# Minibinder design against an antibiotic biosynthesis monooxygenase family protein

The target is an antibiotic biosynthesis monooxygenase family protein from Actinomycetes, possibly one domain of a longer chain. The binder is a 71-residue minibinder. Structures and binding effects on this page are computed, not measured; they are plausible, but they remain predictions.

Target sequence: MRGGWYRVAAEFHAAGNDSGDGPGITFVNAFELPVERIEEYLPHWLGHAELISKAPGFRDNRLHRAVDADTRFQLVDIAHWDSAEAWRAAADDPSFQQRLSDSPEFAIANPALFRVAAAF

Starting binder sequence: MSREEEIEELRRRIRILEELREAARELLRRLVERSTDDDEEINRAIDSVLLAIYKLTVAIGQAKNKIKKLQ

Predicted starting complex, target first:
């Protein structure tokens, strides 16, 4: 059985961090892209993340970079939000939508939402 | 395929994707109208439709950027 290893490549945290304390919701976006194009992709992700990090209800996100070059998802963003409603409002925002339209063609996004099932 | 043929194929793809995104936005409106706090199935459907709109928006932008590079 084989697992994948990742290191944090970038992160953003909400200013003040004075949002709600509940379990919130987790947004995961797993990116398929050639390992040699990661450095070209990073500025796009950073620009998008900077915008989204100012959205109401955003808590933090971390972009994870795969340790192994043969890993399918070379980048994985894991983001935490106060609530599903906060994420929905951000996802539907015109400024956020505009930023998504600048996505490089060589990167495939696989977004999904998760709720916390267990915490230790 | 010639450059002009590739551009026309991309334009055709963009039109299809934009139509699908508009249909998804209409579905989203209908789901939100019917949503209550306790209806997990409708709320889950709302989340799924927003994720689909996310992916369609990315695909449309990528196709438009490819046209710009061919011109």
């Amino acid at each position: 059985m084989r697992g994948g290893w990742y290191r944090v490549a970038a992160e953003f945290h909400a200013a003040g961090n004075d949002s709600g304390d509940g379990p919130g919701i987790t947004f995961v976006n797993a990116f398929e892209l050639p390992v040699e194009r990661i450095e070209e992709y990073l500025p796009h992700w950073l620009g998008h993340a900077e915008l989204i990090s100012k959205a109401p209800g955003f808590r933090d996100n971390r972009l994870h970079r795969a340790v192994d070059a043969d890993t399918r998802f070379q980048l994985v963003d894991i983001a935490h939000w106060d609530s599903a409603e906060a994420w929905r409002a951000a996802a539907d925002d015109p400024s956020f939508q505009q930023r998504l339209s600048d996505s490089p063609e060589f990167a495939i996004a696989n977004p999904a939402l998760f709720r916390v099932a267990a915490a230790f | 395929m010639s450059r002009e043929e590739e551009i026309e194929e991309l334009r055709r793809r963009i039109r299809i994707l934009e139509e699908l995104r508009e249909a998804a936005r209409e579905l989203l409106r209908r789901l939100v109208e019917r949503s209550t706090d306790d209806d997990e199935e409708i709320n889950r459907a709302i989340d799924s439709v927003l994720l689909a709109i996310y992916k369609l928006t990315v695909a449309i932008g990528q196709a438009k950027n490819k046209i710009k590079k061919l011109q």

The site on the target combines a helical face (Ala84, Trp87, Arg88, Ala91, Asp92, Phe96, Gln97, Leu100) with strand residues (Phe27, Asn29, Ala109 to Leu113) and a loop around Ser103, Pro104 and Glu105. It is therefore greasy in the middle, with charged residues around it: Arg88 and Arg115 are positive, Asp92 and Glu105 negative.

In the starting design, the binder's second helix makes the main contacts. Its Tyr54 sits among target Phe27, Phe96, Leu100 and Pro111 and hydrogen-bonds to Asn29. Leu50 and Leu51 cover Trp87, Ile46 lies against Arg88, and Asp47 forms a salt bridge with Arg88. Further along, Thr57 hydrogen-bonds to Gln97, Val58 touches Leu100, and Gln62 reaches the loop, bonding to the backbone of Pro104 and Ala107. Each mutant below is compared with the baseline, the best design so far.

1. Mutant R25F + I46A + I53V is predicted to impair binding, so the starting design remains the baseline. Binder Arg25, on the first helix, and Ile53 have only marginal contact with target Gln97, while Ile46 rests on target Arg88. The mutant's own contacts cannot be read, because its placement is uncertain. Alanine's smaller side chain probably covers Arg88 less well, but the three replacements are not separated.

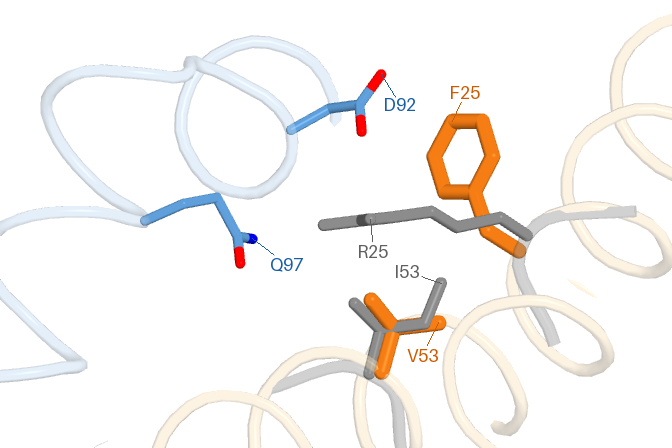
R25F and I53V near target Asp92 and Gln97, with the mutant laid onto the earlier design's pose; the old side chains are gray, the new ones orange and the target's residues blue. Throughout, dashed lines are the polar contacts of just the one model drawn; some don't hold up in repeat predictions, and the text doesn't count them.

2. For I46E + K55L + T57L + Q62M, predicted affinity is lower, and the baseline is unchanged. The residues replaced are Ile46 on target Arg88, Lys55 on Pro111, Thr57 bonded to Gln97, and Gln62 bonded to the loop backbone. No reliable pose shows what takes their place. Methionine cannot reproduce glutamine's side-chain hydrogen bonds, a likely cost at position 62, though the other three changes may contribute.

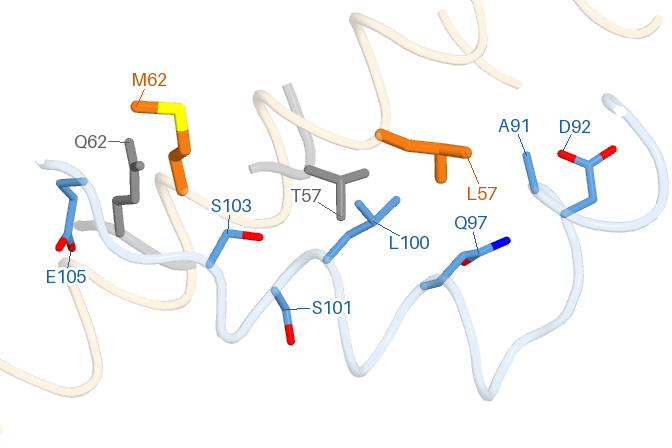
Q62M and T57L, with target residues including Gln97, Leu100, Ser103 and Glu105.

3. L50R + G61Q + K66N is computed to be unfavorable, and the baseline stays. Leu50 covers target Trp87 and Arg88; Gly61 and Lys66 only graze Ser101 and Glu105. The mutant's interface is not predicted with confidence. Arginine at position 50 probably suffers from bringing positive charge towards Arg88, but this mutant does not test it alone.

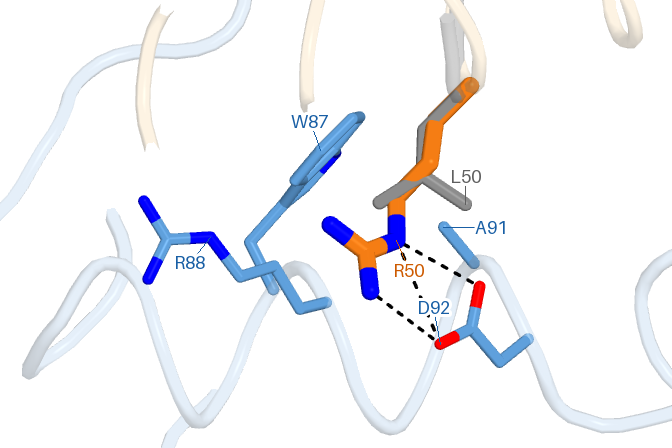
L50R beside target Trp87, Arg88, Ala91 and Asp92.

4. With R25G + L50Q + Y54K, the predicted effect is strongly negative, and the baseline holds. Arg25 contributes little, but Leu50 covers Trp87 and Arg88, and Tyr54 fills the greasy centre of the site while bonding to Asn29. The new arrangement is too uncertain to describe. Lysine lacks tyrosine's aromatic ring, which plausibly matters among Phe27, Phe96, Leu100 and Pro111; the share of each replacement is unknown.

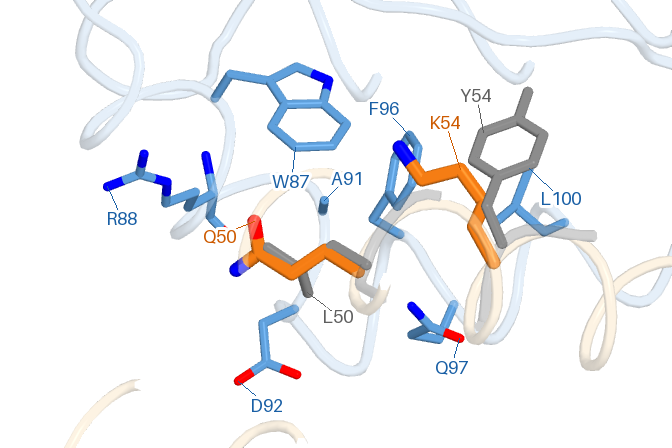
Y54K and L50Q, laid onto the earlier design's pose, near target Trp87, Arg88, Phe96 and Leu100.

5. I46V + L50R + Q62F + K66Q is predicted to destabilize the complex, so the baseline does not move. The set touches both ends of the interface: Ile46 and Leu50 near target Arg88, Gln62 and Lys66 near the Glu105 loop. Again the model gives no dependable contacts for the mutant. Phenylalanine at position 62 has no polar group to bond with the backbone of Pro104 and Ala107, which may explain part of the loss.

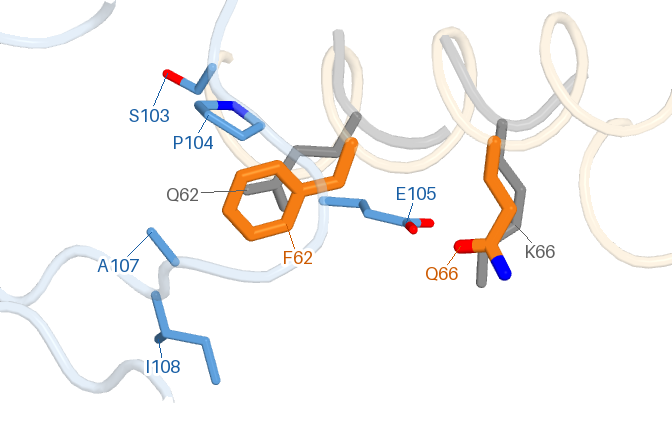
Q62F and K66Q at the target loop, with Ser103, Pro104, Glu105, Ala107 and Ile108.

6. R25V + E40P + Y54F + N65L is computed to be highly unfavorable, and the baseline is kept. Glu40 lies at the margin near target Arg115, Asn65 lightly touches Ser101 to Ser103, and Tyr54 holds the central pocket. The mutant's pose is unresolved. Proline tends to disrupt helices, so E40P is a reasonable suspect, although Y54F also removes the hydroxyl that can bond to Asn29.

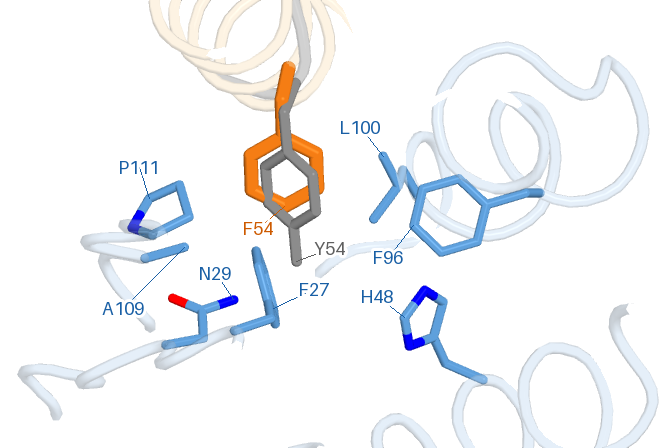
Y54F, laid onto the earlier design's pose, among target Phe27, Asn29, Phe96, Leu100 and Pro111.

7. Mutant L50Y + N65Q is predicted to improve binding by a large margin and becomes the new baseline. Tyr50 keeps the contacts with target Trp87 and Arg88, extends to Ala91 and Asp92, and hydrogen-bonds to Asp92. Gln65 turns a light touch on the loop into side-chain hydrogen bonds with the backbone of Ser103 and Glu105. The likely benefit is added polar bonding without loss of cover, but the two replacements share the credit.

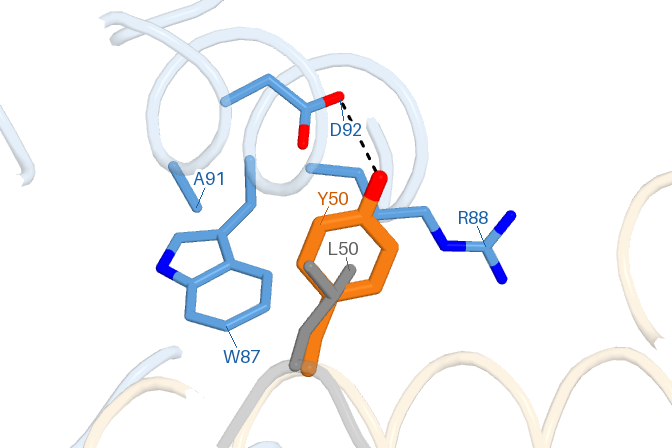
L50Y against target Trp87, Arg88, Ala91 and Asp92.

8. D47Q + Y50H + Q62K + Q65K has a strongly negative predicted effect, leaving the baseline as it was. Asp47 pairs with target Arg88 and Arg115, Tyr50 covers Trp87 and bonds to Asp92, and Gln62 and Gln65 hold the loop backbone. What the mutant does instead is not predicted reliably. Histidine has a smaller ring than tyrosine and may cover less of the helix, but four simultaneous changes hide the main cause.

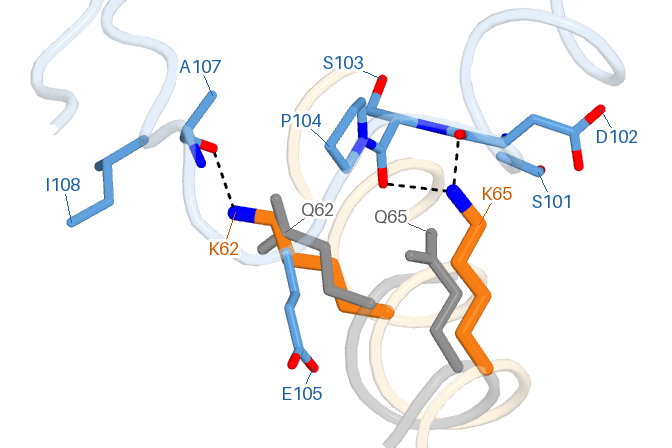
Q62K and Q65K near target Ser103, Pro104, Glu105 and Ala107.

9. For Y50L + K55R, predicted affinity is lower, and the baseline remains. Here the contacts are legible. Leu50 still covers target Trp87 and Arg88 but loses Ala91 and the hydrogen bond to Asp92, while Arg55 touches Pro111 much as Lys55 does. Elsewhere, Asn43's backbone bond to Arg88 and Leu51's contact with Leu113 disappear. Leucine's lack of a polar group is the likeliest reason for the loss at Asp92.

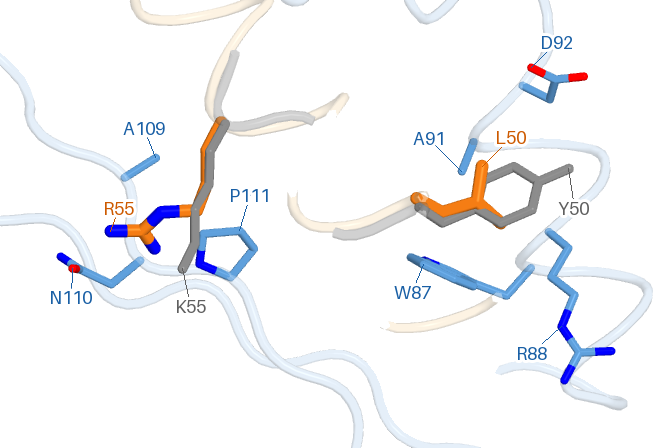
Y50L and K55R with target Trp87, Arg88, Asp92, Asn110 and Pro111.

10. N43D + I53R + K55M is predicted to stabilize the complex and is carried forward as the baseline. Asp43 keeps the backbone bond to target Arg88 and adds a salt bridge with it, despite lying near the like-charged Glu85. Arg53, where isoleucine has no steady contact, pairs with Asp92 and bonds to the backbone of Ala91. Met55 touches Ala109 as well as Pro111. Matching opposite charges probably helps, though no single replacement is isolated.

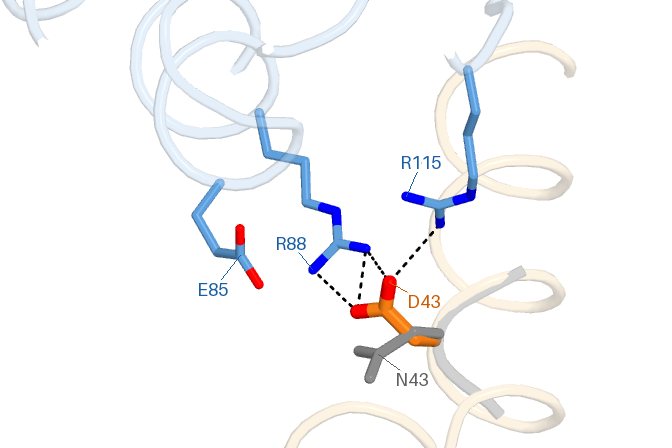
N43D near target Glu85, Arg88 and Arg115.

11. Y50L + Q62R is predicted to impair binding severely, so the baseline stands. Leu50 again gives up Ala91 and Asp92. Arg62 actually reaches more of the loop backbone, bonding at target Pro104, Glu105 and Ala107, but no longer rests on Pro104. Asp43 also loses its bonds to Arg88, while the binder's Leu28 gains contact there. The extra loop bonds evidently do not compensate in the prediction, perhaps because Leu50 cannot bond to Asp92.

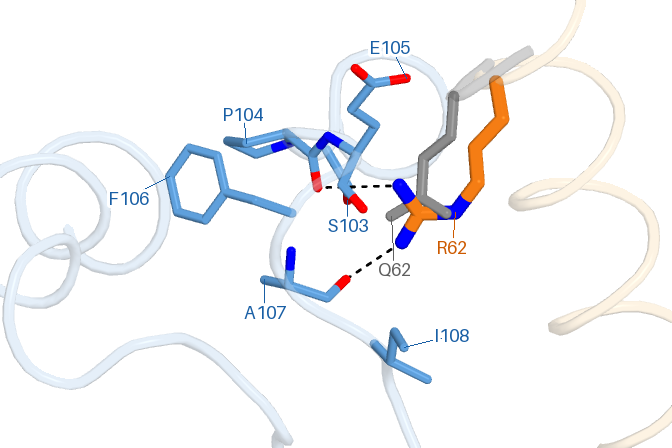
Q62R at the target loop, with Ser103, Pro104, Glu105 and Ala107.

12. R44N + R53K + Y54F + V58E is computed to be highly unfavorable; the baseline is retained. Asn44 gains a hydrogen bond to target Arg115, and Glu58 gains one to Ser103. Against that, Lys53 keeps the salt bridge with Asp92 but not the bond to Ala91's backbone, and Phe54 loses Asn29 and Phe96. Asp43's salt bridge with Arg88 goes too. Phenylalanine's missing hydroxyl is one plausible cost within this mixed set.

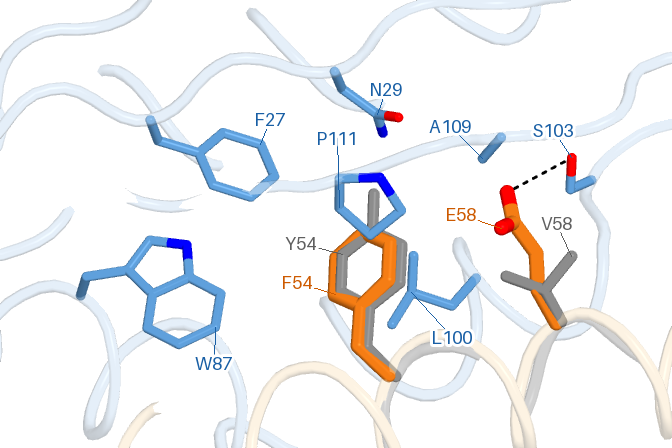
Y54F and V58E among target Phe27, Asn29, Leu100, Ser103 and Pro111.

13. With I46Q + Q65N, predicted affinity is much lower, and the baseline persists. Gln46 still lies on target Arg88 and even adds a hydrogen bond. Asn65 bonds to the backbone of Ser101 instead of Ser103 and Glu105, and Asp43 loses its backbone bond to Arg88. Asparagine's shorter side chain may account for the altered reach at position 65, but these modest contact changes do not fully explain so large a drop.

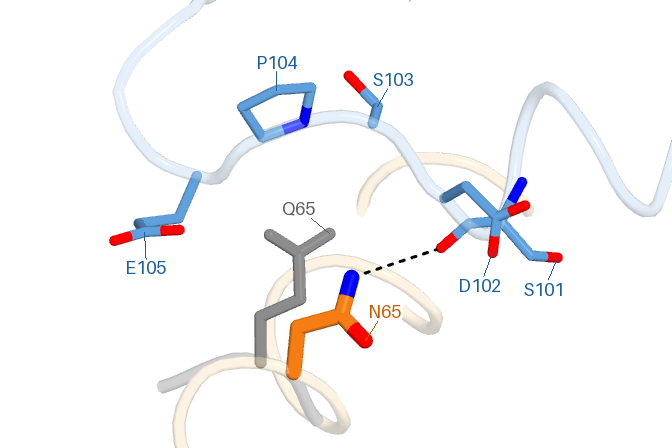
Q65N near target Ser101, Asp102, Ser103 and Glu105.

14. I46Q + T57L + Q62R is predicted to destabilize the complex, so the baseline is not replaced. Leu57 adds contact with target Gln97 while keeping Leu100, and the binder's Arg21 bonds to Gln97. On the loop, Arg62 exchanges Pro104's backbone for Glu105's, and Gln65 loses both its hydrogen bonds. Arginine's bulk may disturb its neighbour Gln65, though I46Q could also contribute.

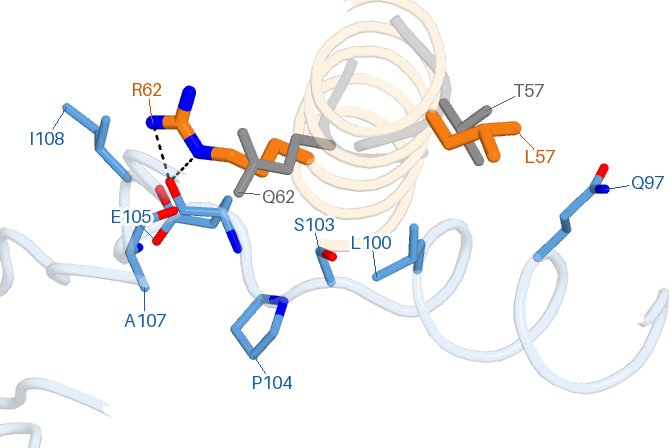
Q62R and T57L with target Gln97, Leu100, Pro104, Glu105 and Ala107.

15. I46Q + M55R + Q62R is predicted to impair binding strongly, and the baseline continues. Arg55 touches target Pro111 but drops Ala109. Arg62 bonds to the backbone of Glu105 and Ala107 and touches Ile108, yet Gln65 once more loses its loop bonds, and Asp43 its backbone bond to Arg88. The same crowding by arginine at position 62 is a possible reason, with the other two replacements still confounded.

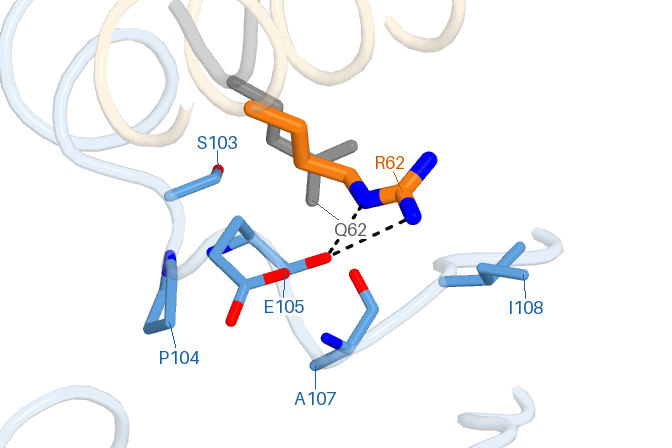
Q62R near target Ser103, Pro104, Glu105, Ala107 and Ile108.

16. R44D + D47S + M55R + T57L has a positive predicted effect and becomes the baseline. Asp44 forms a salt bridge with target Arg115, and Glu40 now does the same. Ser47 gives up the salt bridges of Asp47 but hydrogen-bonds to Arg88. Arg55 bonds to Asn110 and the backbone of Ala109 while staying on Pro111, and Leu57 touches both Gln97 and Leu100. Negative charge facing Arg115 is a likely benefit, but the credit belongs to the set.

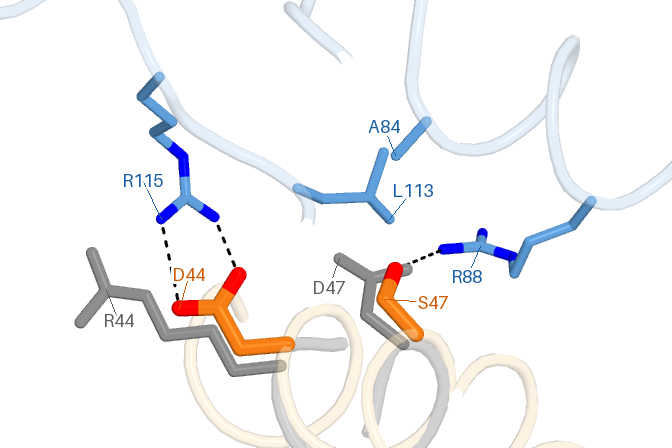
D47S and R44D near target Ala84, Arg88, Leu113 and Arg115.

17. E40R + L51F + L57N + K69L is computed to be highly unfavorable, and the baseline is untouched. These positions pair with target Arg115 (Glu40), cover Trp87 and Pro111 to Leu113 (Leu51), touch Gln97 and Leu100 (Leu57), and pair with Glu105 (Lys69). Their new contacts cannot be assigned. E40R probably hurts by setting positive charge against Arg115, though it is only one of four changes.

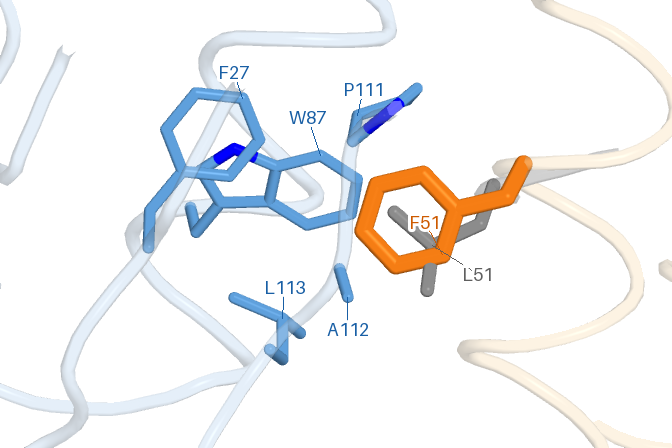
L51F among target Phe27, Trp87, Pro111, Ala112 and Leu113.

18. For Y50L + Q62R + Q65N, the predicted effect is strongly negative, so the baseline is preserved. Tyr50 serves target Trp87, Arg88, Ala91 and Asp92; Gln62 and Gln65 bond to the loop backbone. The mutant is not placed with confidence, so its losses cannot be listed. Leucine's inability to hydrogen-bond to Asp92 is again a reasonable partial explanation.

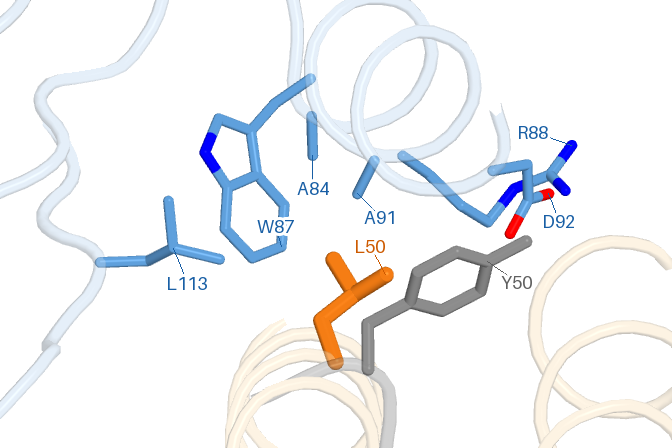
Y50L beside target Trp87, Arg88, Ala91 and Asp92.

19. E40D + D43N + Y50L + Q65N is predicted to destabilize the complex greatly, and the baseline stays in place. Glu40 and Asp43 form salt bridges with target Arg115 and Arg88, Tyr50 bonds to Asp92, and Gln65 holds Ser103's backbone. The replacements' contacts remain unresolved. Asparagine has no negative charge to offer Arg88, a probable cost that cannot be separated from the other three.

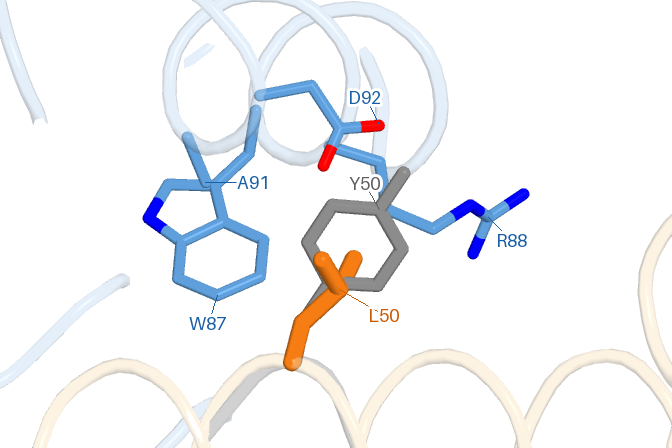
Y50L near target Trp87, Arg88, Ala91 and Asp92.

The overall best is the mutant from paragraph 16. It differs from the start by N43D + R44D + D47S + L50Y + I53R + K55R + T57L + N65Q, and its predicted affinity is far higher than the starting design's.

Final binder sequence: MSREEEIEELRRRIRILEELREAARELLRRLVERSTDDDEEIDDAISSVYLARYRLLVAIGQAKQKIKKLQ

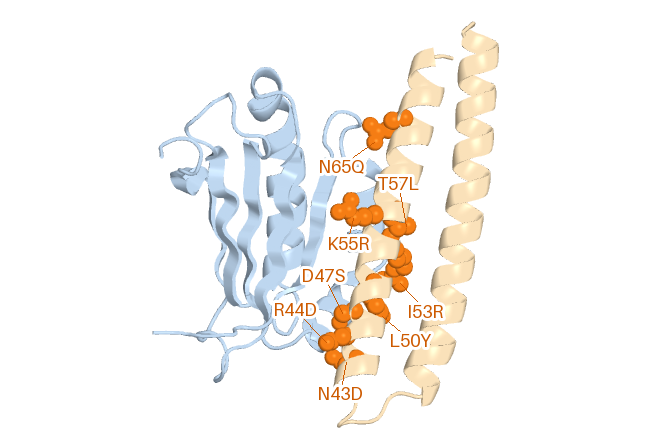
The whole final complex, with the target in pale blue, the binder in pale orange and the side chains that differ from the start as orange spheres.

**What this target wants from a binder**

The predictions favor one helix that is greasy at its centre and charged to match the target around it. Tyr54 is the central anchor: an aromatic ring for Phe27, Phe96, Leu100 and Pro111, with a hydroxyl for Asn29. Sets containing lysine or phenylalanine there do badly. Position 50 also favors tyrosine, which covers Trp87 and bonds to Asp92; leucine, arginine, glutamine and histidine all appear only in weaker sets. Leu51 and Val58 are best left greasy, on the limited evidence of one losing set each. Ile46 is also worth keeping, since alanine, valine, glutamate and glutamine all occur in losing sets.

Around that centre, acidic residues at 40, 43 and 44 suit target Arg88 and Arg115, while Arg53 suits Asp92 and Lys69 suits Glu105. Position 47 tolerates serine within a winning set, so its original salt bridges are not indispensable. At the loop, glutamines at 62 and 65 are favored for their bonds to the backbone; every set that replaces either one fares worse, even when arginine at 62 makes bonds of its own.

Some positions depend on their surroundings. Arg55 and Leu57 occur in both losing and winning sets, so neither is good or bad by itself. The predictions advise against positive charge facing Arg115, proline within the helix, and loss of the polar groups that reach Asn29, Asp92 and the loop. Because the replacements were always made in groups, these remain well-supported suspicions, not isolated effects.